Nanobody substitutions against a DUF2635 domain-containing protein

The surface covered by the nanobody combined a short extended stretch of the target, with its flanking loops, and one face of a helix. It offered exposed backbone, charged side chains and nonpolar patches. The target was a DUF2635 domain-containing protein from Sphingomonadaceae, possibly one domain of the full protein.

Target sequence: MSKTRPAYIVRNFKDAGTEQRFSKGEVKPIAVGQFDDWKLAGLVREPNADELKAARLENSAEAKPA

Starting nanobody: DVQLVESGGGLVQPGGSLRLSCAASESIAHIRVMAWYRQGPGEQRELVAVITSSGNKAYADSVKGRFTISRDNAKNMVYLLMSNLRPEDTAVYYCNRELRPPWGQGTQVTVSS

Here is the predicted structure of the unmutated complex.
């Protein structure tokens, strides 16, 4: 699996290569190298502890049925 | 010390096109992030488009499908091709690397019928 890290989305944008859309306020996994580039561009930042906790709880709820 | 100079702005009718240019004083081949920003009247500066050294691109939702960013490392240029322009695209457009000051003077784009 590709290496990813959680990213807090600072503004709405779309990745032209993957067509993936990112909405302000979301916490999404992003490839490590791309995270560094997009942070330099002002598109993402590290989530704080509360933001990360909320995202992890949401993922756990989704994974339960499987 | 990389200096960036924006050009190519002007007055254009709605639906028109412009190509903005960003000339760099040194090689841009190793600059990880080049981007275009804009600031409209009474607005804060906002990101428009990003291109990385690996060629990855991202766009603000407001311009997706209408604007294309590109870079030409041989000429030390970054471009913004703007199509289907609308009055809300009226702004001063800035080229910048990695959000590092100083910002240039920008180039004015005015879209008016």
């Amino acid at each position: 699996m590709s290496k990813t890290r959680p990213a807090y989305i600072v503004r709405n944008f779309k990745d032209a290569g993957t067509e993936q859309r990112f909405s302000k306020g979301e916490v999404k996994p992003i490839a490590v190298g791309q995270f560094d580039d997009w942070k330099l561009a002002g598109l993402v930042r590290e989530p704080n502890a509360d933001e990360l906790k909320a995202a992890r709880l949401e993922n756990s709820a989704e994974a339960k049925p499987a | 010390d990389v200096q960036l100079v924006e050009s190519g702005g002007g007055l254009v009718q709605p639906g028109g096109s412009l190509r903005l240019s960003c000339a760099a004083s040194e090689s841009i081949a190793h600059i990880r992030v080049m981007a275009w920003y804009r600031q409209g009247p009474g607005e804060q500066r906002e990101l428009v488009a990003v291109i990385t050294s690996s060629g990855n691109k991202a766009y603000a939702d407001s311009v997706k499908g209408r604007f294309t960013i590109s870079r030409d490392n041989a000429k030390n240029m970054v471009y913004l091709l703007m199509s289907n322009l609308r009055p809300e695209d009226t702004a001063v457009y800035y080229c910048n690397r990695e959000l590092r000051p100083p910002w240039g003077q920008g180039t004015q784009v005015t879209v008016s019928s």

All structures and binding outcomes described here were computed, not measured. Residues are numbered sequentially along each chain, without an antibody numbering scheme. Every substitution was made in the binder, and each design was compared with its parent, the best design up to that point.

Design 1. Val50Thr and Tyr59Ile changed CDR2, where Val50 had packed against target Ala41 and Tyr59 had touched target Ala16 and made a backbone hydrogen bond with target Lys14. The pair presumably made the binder inferior to the parent. No reliable pose emerged. A hydroxyl may have suited the methyl group of Ala41 poorly, but either substitution could have been responsible.

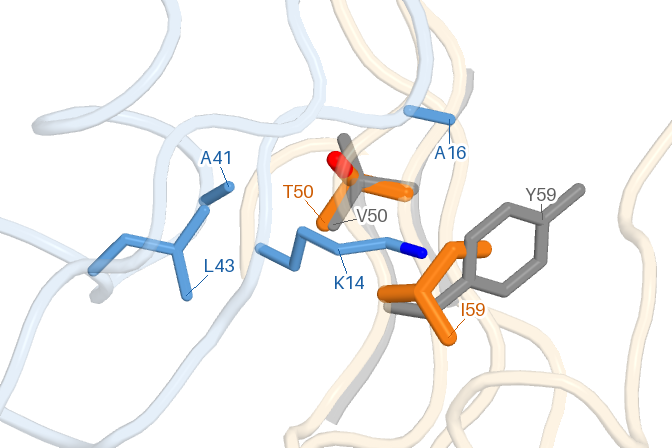
Tyr59Ile and Val50Thr near target Lys14, Ala16, Ala41 and Leu43, with old side chains in gray, new ones in orange and target residues in blue. The close-ups each come from a single predicted structure, whose polar contacts are dashed; only those that persist from model to model count as bonds in the text.

Design 2. Ala58Val enlarged a CDR2 residue that had rested against target Phe13. The binder was predicted to be tighter, and it became the parent. Val58 reached target Trp38 and Leu43 as well as Phe13, while binder Asn56 gained hydrogen bonds to target Asp15 and Trp38. Valine's two extra methyl groups probably filled a hydrophobic hollow that alanine had left partly empty.

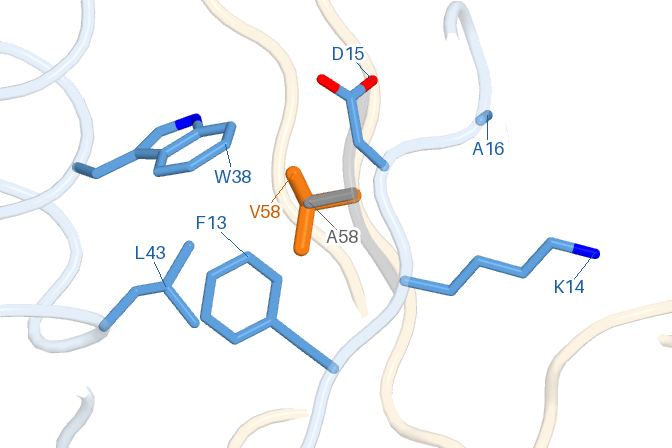
Ala58Val among target Phe13, Trp38 and Leu43.

Design 3. Thr52Arg replaced a CDR2 residue lying against target Asp37, and Leu99Met replaced a CDR3 residue lying against target Ala41. Together they greatly hindered predicted binding, and the complex could not be modelled with confidence. Arginine could in principle pair with Asp37, but it may have been too long for this close contact. The effect of methionine could not be separated.

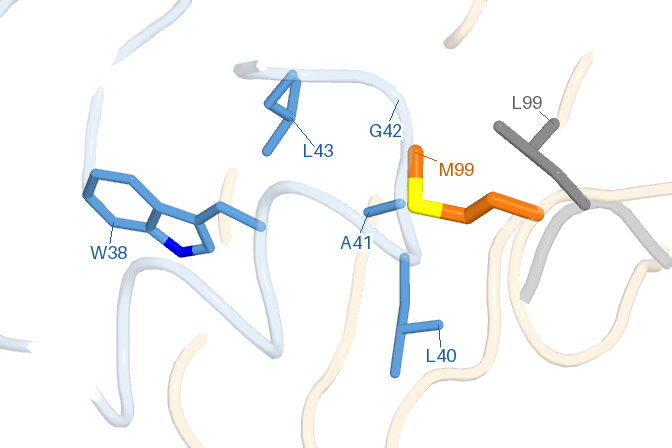
Leu99Met, overlaid on the parent's pose, near target Leu40, Ala41 and Gly42.

Design 4. Ser54Arg changed a CDR2 residue with no consistent target contact, and Tyr59Gln changed the residue beside target Lys14 and Ala16. In the model the binder was superior to the parent, and both substitutions were carried forward. Arg54 found no stable partner, Gln59 kept the contacts tyrosine had made, and binder Tyr37 lost a hydrogen bond to the backbone of target Ala41. The contacts did not explain the gain, though they suggested that position 59 needed no aromatic ring.

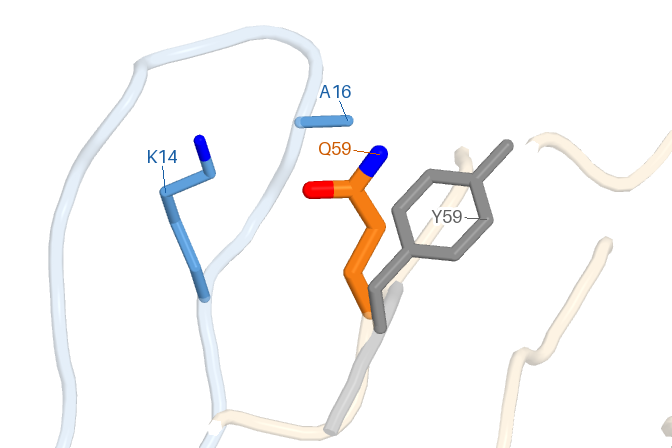
Tyr59Gln beside target Lys14 and Ala16.

Design 5. Arg32Asn and Val50Asp were combined. Arg32, in CDR1, had formed a salt bridge with target Asp37 and leaned on target Leu40, while Val50 had covered target Ala41. Binding was computed to be much looser, with no dependable pose. Asparagine could not supply the positive charge, and aspartate would have put a negative one against a nonpolar surface, so both were plausible causes.

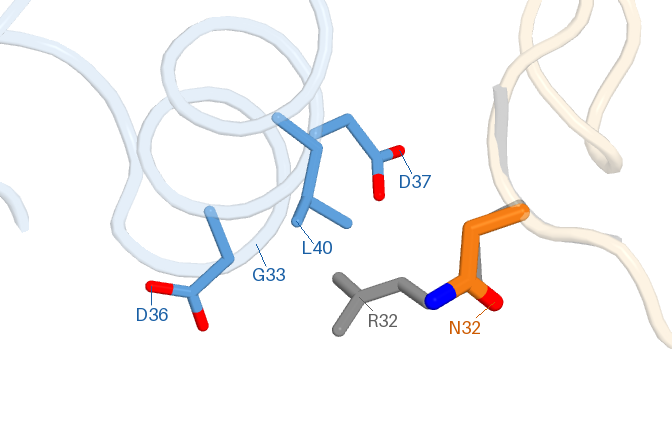
Arg32Asn, overlaid on the parent's pose, near target Asp36, Asp37 and Leu40.

Design 6. Thr52Tyr alone replaced the threonine touching target Asp37. It hindered predicted binding severely and left the binder without a credible placement. Position 52 probably sat too near the target helix to accommodate an aromatic ring.

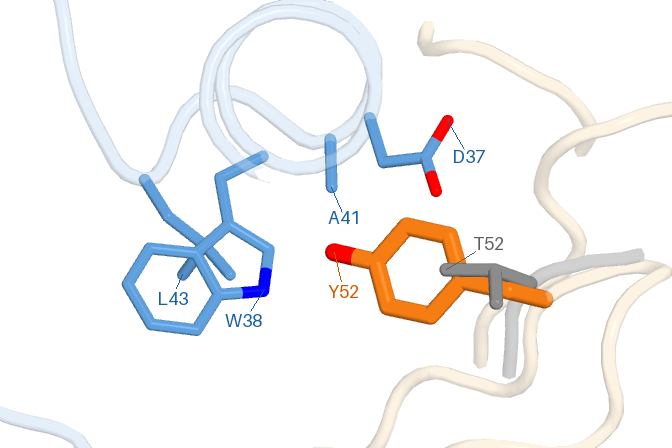
Thr52Tyr near target Asp37, Trp38 and Ala41.

Design 7. Val50Gln changed the contact with target Ala41, and Lys57Pro changed a CDR2 residue whose backbone had hydrogen-bonded to that of target Ala16. The resulting binder was presumably far inferior to the parent, and its position was unresolved. Proline lacks an amide hydrogen and restricts the backbone, so it may have disrupted the pairing. Glutamine also brought a longer, polar group to a nonpolar contact.

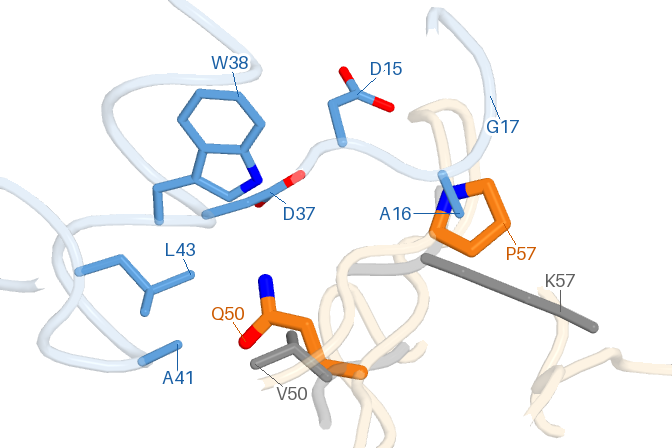
Lys57Pro and Val50Gln near target Ala16, Trp38 and Ala41.

Design 8. Arg32Leu replaced the partner of target Asp37 and Leu40, and Leu99Pro replaced a neighbour of target Ala41. The prediction was for looser binding. Leu32 still touched Leu40 and Pro99 still touched Ala41, but the salt bridge was gone. Binder Glu98 also lost contact with target Leu40, while binder Arg54 met target Gly33. The missing charge pair was a likely cost, although proline may also have distorted CDR3.

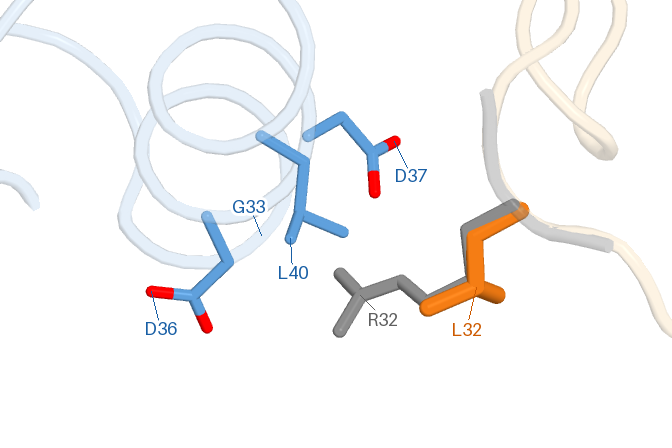
Arg32Leu near target Asp36, Asp37 and Leu40.

Design 9. Thr52Asn put an amide in place of the threonine against target Asp37. This hindered modelled binding, even though Asn52 kept the contact and added a hydrogen bond to Asp37. The new bond may not have repaid the cost of stripping water from the amide, or threonine's compact shape may simply have fitted better.

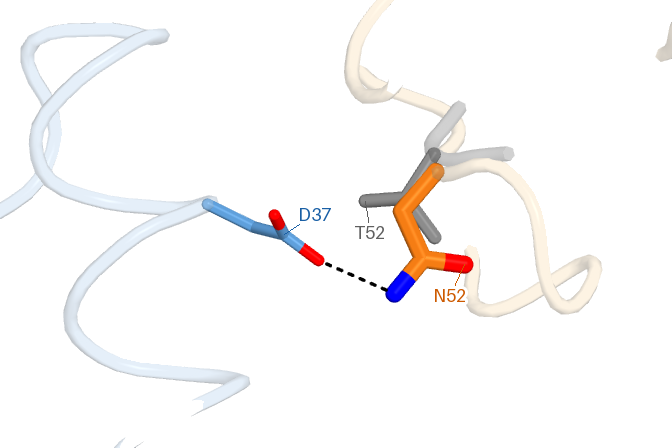
Thr52Asn beside target Asp37.

Design 10. Asn56Thr changed a CDR2 residue that, in this parent's model, had only grazed target Gln34. The binder was predicted to be inferior to the parent. Thr56 made only marginal contact with target Asp15, Gln34 and Trp38. It may have been too short for the hydrogen bonds asparagine had made in design 2, although those bonds did not appear in every model.

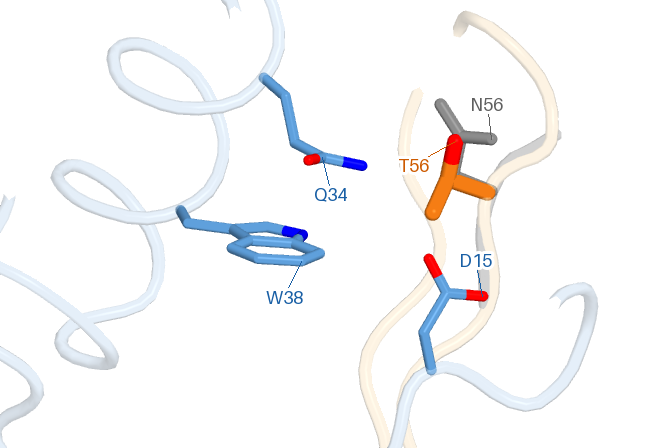
Asn56Thr near target Asp15, Gln34 and Trp38.

Design 11. Arg32Asn and Thr52Tyr replaced two residues that had touched target Asp37, the first through a salt bridge. Binding was expected to be far looser, and no trustworthy pose was found. Tyrosine alone had done the same in design 6, so this result said little about asparagine at position 32.

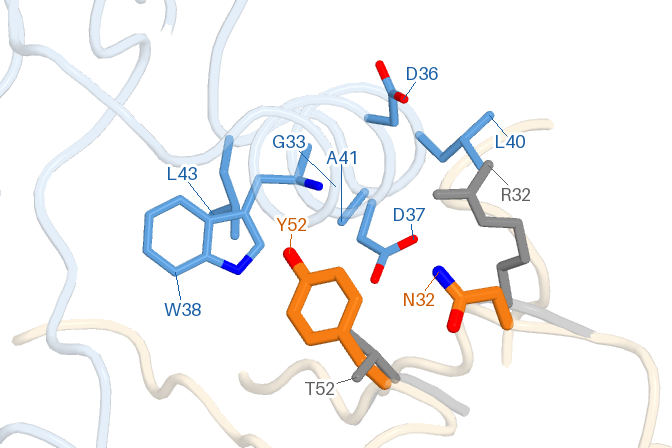
Arg32Asn and Thr52Tyr, overlaid on the parent's pose, near target Asp37, Trp38 and Leu40.

Design 12. Thr52Ile changed the residue against target Asp37, and Gln59Arg changed the one alongside target Lys14 and Ala16. The pair strongly hindered computed binding. Both new residues kept the old contacts, but binder Val33 lost touch with Asp37. The bulkier isoleucine may have nudged the helix away, and Arg59 may have been repelled by Lys14. Neither effect was isolated.

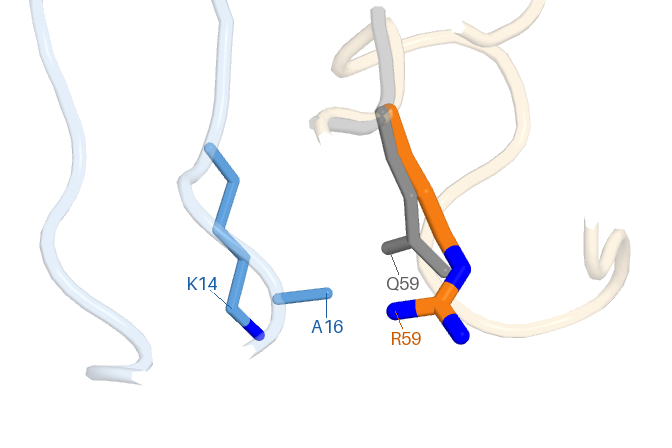
Gln59Arg beside target Lys14 and Ala16.

Design 13. Val58Tyr replaced the valine nestled among target Phe13, Trp38 and Leu43, while Glu98Ile replaced a CDR3 residue resting on target Leu40. The prediction placed this binder far below the parent and gave no convincing complex. A hollow that suited valine was probably too small for tyrosine, although isoleucine may have contributed.

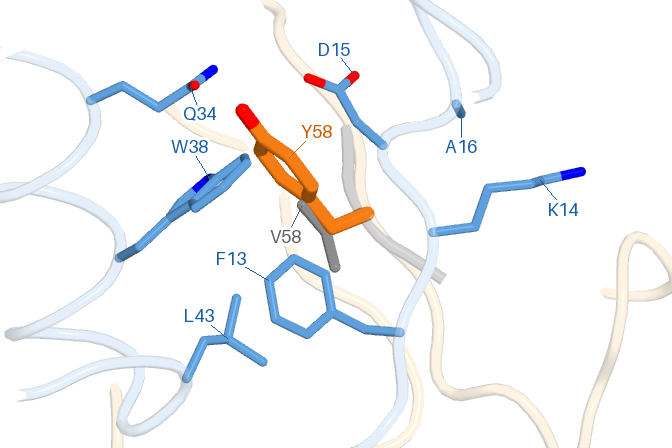
Val58Tyr, overlaid on the parent's pose, among target Phe13, Trp38 and Leu43.

Design 14. Arg32Glu reversed the charge paired with target Asp37, and Val58Gln changed the residue contacting target Phe13, Trp38 and Leu43. Modelled binding was much looser, and the pose was uncertain. Glutamate would have faced the acidic Asp36 and Asp37 of the target, and glutamine would have placed an amide in the hydrophobic hollow. Either could have accounted for the loss.

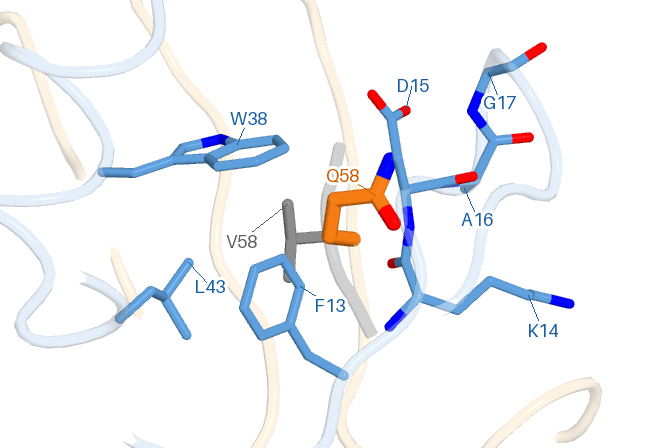
Val58Gln, overlaid on the parent's pose, among target Phe13, Trp38 and Leu43.

Design 15. Thr52Leu altered the contact with target Asp37, and Lys57Ile altered the residue paired through its backbone with target Ala16. These substitutions hindered predicted binding. Leu52 still touched Asp37, and Ile57 kept the backbone bond while adding packing against Ala16. The contacts offered no clear cause, but leucine, like the other replacements at position 52, was larger than threonine.

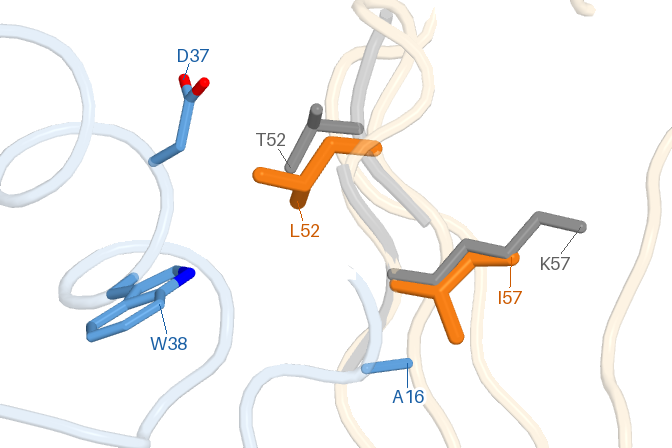
Lys57Ile and Thr52Leu near target Ala16, Asp37 and Trp38.

Design 16. Glu98Asn and Leu99Asn changed the CDR3 residues that had packed against target Leu40 and Ala41, respectively. The binder was presumably superior to the parent, and both substitutions were kept. Both contacts survived, and Asn99 added a hydrogen bond to the backbone of Leu40. Binder Arg32 also gained packing against target Asp36 and a hydrogen bond to its backbone. Asn99 may have satisfied an exposed carbonyl at the helix end, and removing glutamate may have eased repulsion from the acidic helix, but the credit could not be divided.

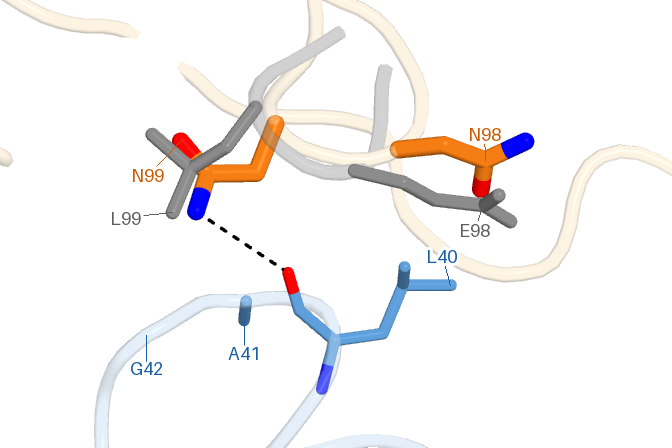
Leu99Asn and Glu98Asn near target Leu40, Ala41 and Gly42.

Design 17. Arg32Phe replaced the arginine engaging target Asp36, Asp37 and Leu40. Gln59Met replaced a glutamine that touched target Ala16 and by now had a further hydrogen bond to target Lys14 besides the backbone pairing. Binding was predicted to be far looser, with no well-defined pose. Both substitutions removed polar side-chain groups, and the loss of the salt bridge may have been especially costly.

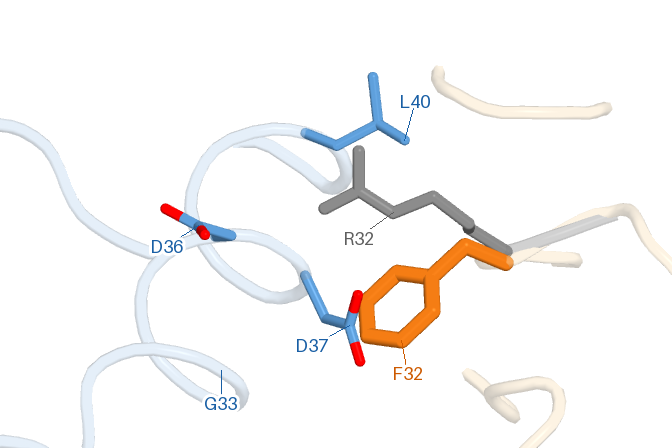
Arg32Phe, overlaid on the parent's pose, near target Asp36, Asp37 and Leu40.

The best binder overall was design 16, carrying Ser54Arg, Ala58Val, Tyr59Gln, Glu98Asn and Leu99Asn. It was predicted to bind far better than the starting nanobody, with moderate confidence in the modelled interface.

Final nanobody: DVQLVESGGGLVQPGGSLRLSCAASESIAHIRVMAWYRQGPGEQRELVAVITSRGNKVQADSVKGRFTISRDNAKNMVYLLMSNLRPEDTAVYYCNRNNRPPWGQGTQVTVSS

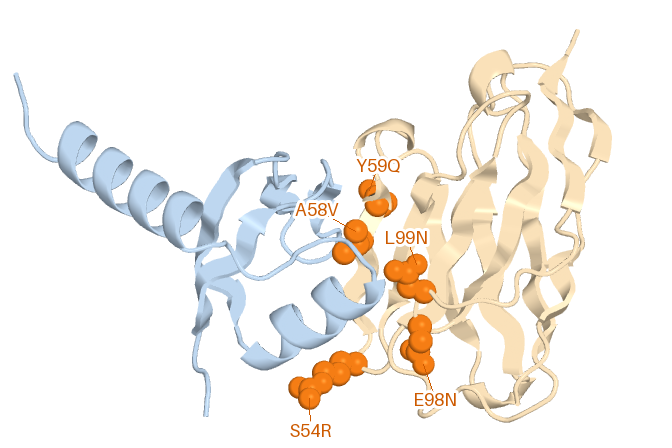
The whole final complex, with the target in pale blue, the binder in pale orange and the side chains that differ from the start as orange spheres.

The predictions favored a medium-sized hydrophobic side chain, valine, at binder position 58 to fill the hollow formed by target Phe13, Trp38 and Leu43. Along the target helix, they favored Arg32 paired with Asp37, a compact Thr52 against the same residue, and nonpolar Val50 on Ala41. The Asn98 and Asn99 pair suited the helix end. Binder Val33 and Leu47 supplied further packing but were never varied.

On the extended stretch, the favored binder paired its backbone at positions 57, 59 and 61 with target Ala16, Lys14 and Asn12. Its side chains added hydrogen bonds from Asn56 to target Asp15 and Trp38 and from Gln59 to target Lys14, plus a salt bridge from Asp61 to target Arg21.

The predictions argued against enlarging Thr52 or shortening Asn56. On the weaker evidence of paired substitutions, they also disfavored losing the positive charge at 32, polar groups at 50, proline at 57, and aromatic or polar side chains at 58.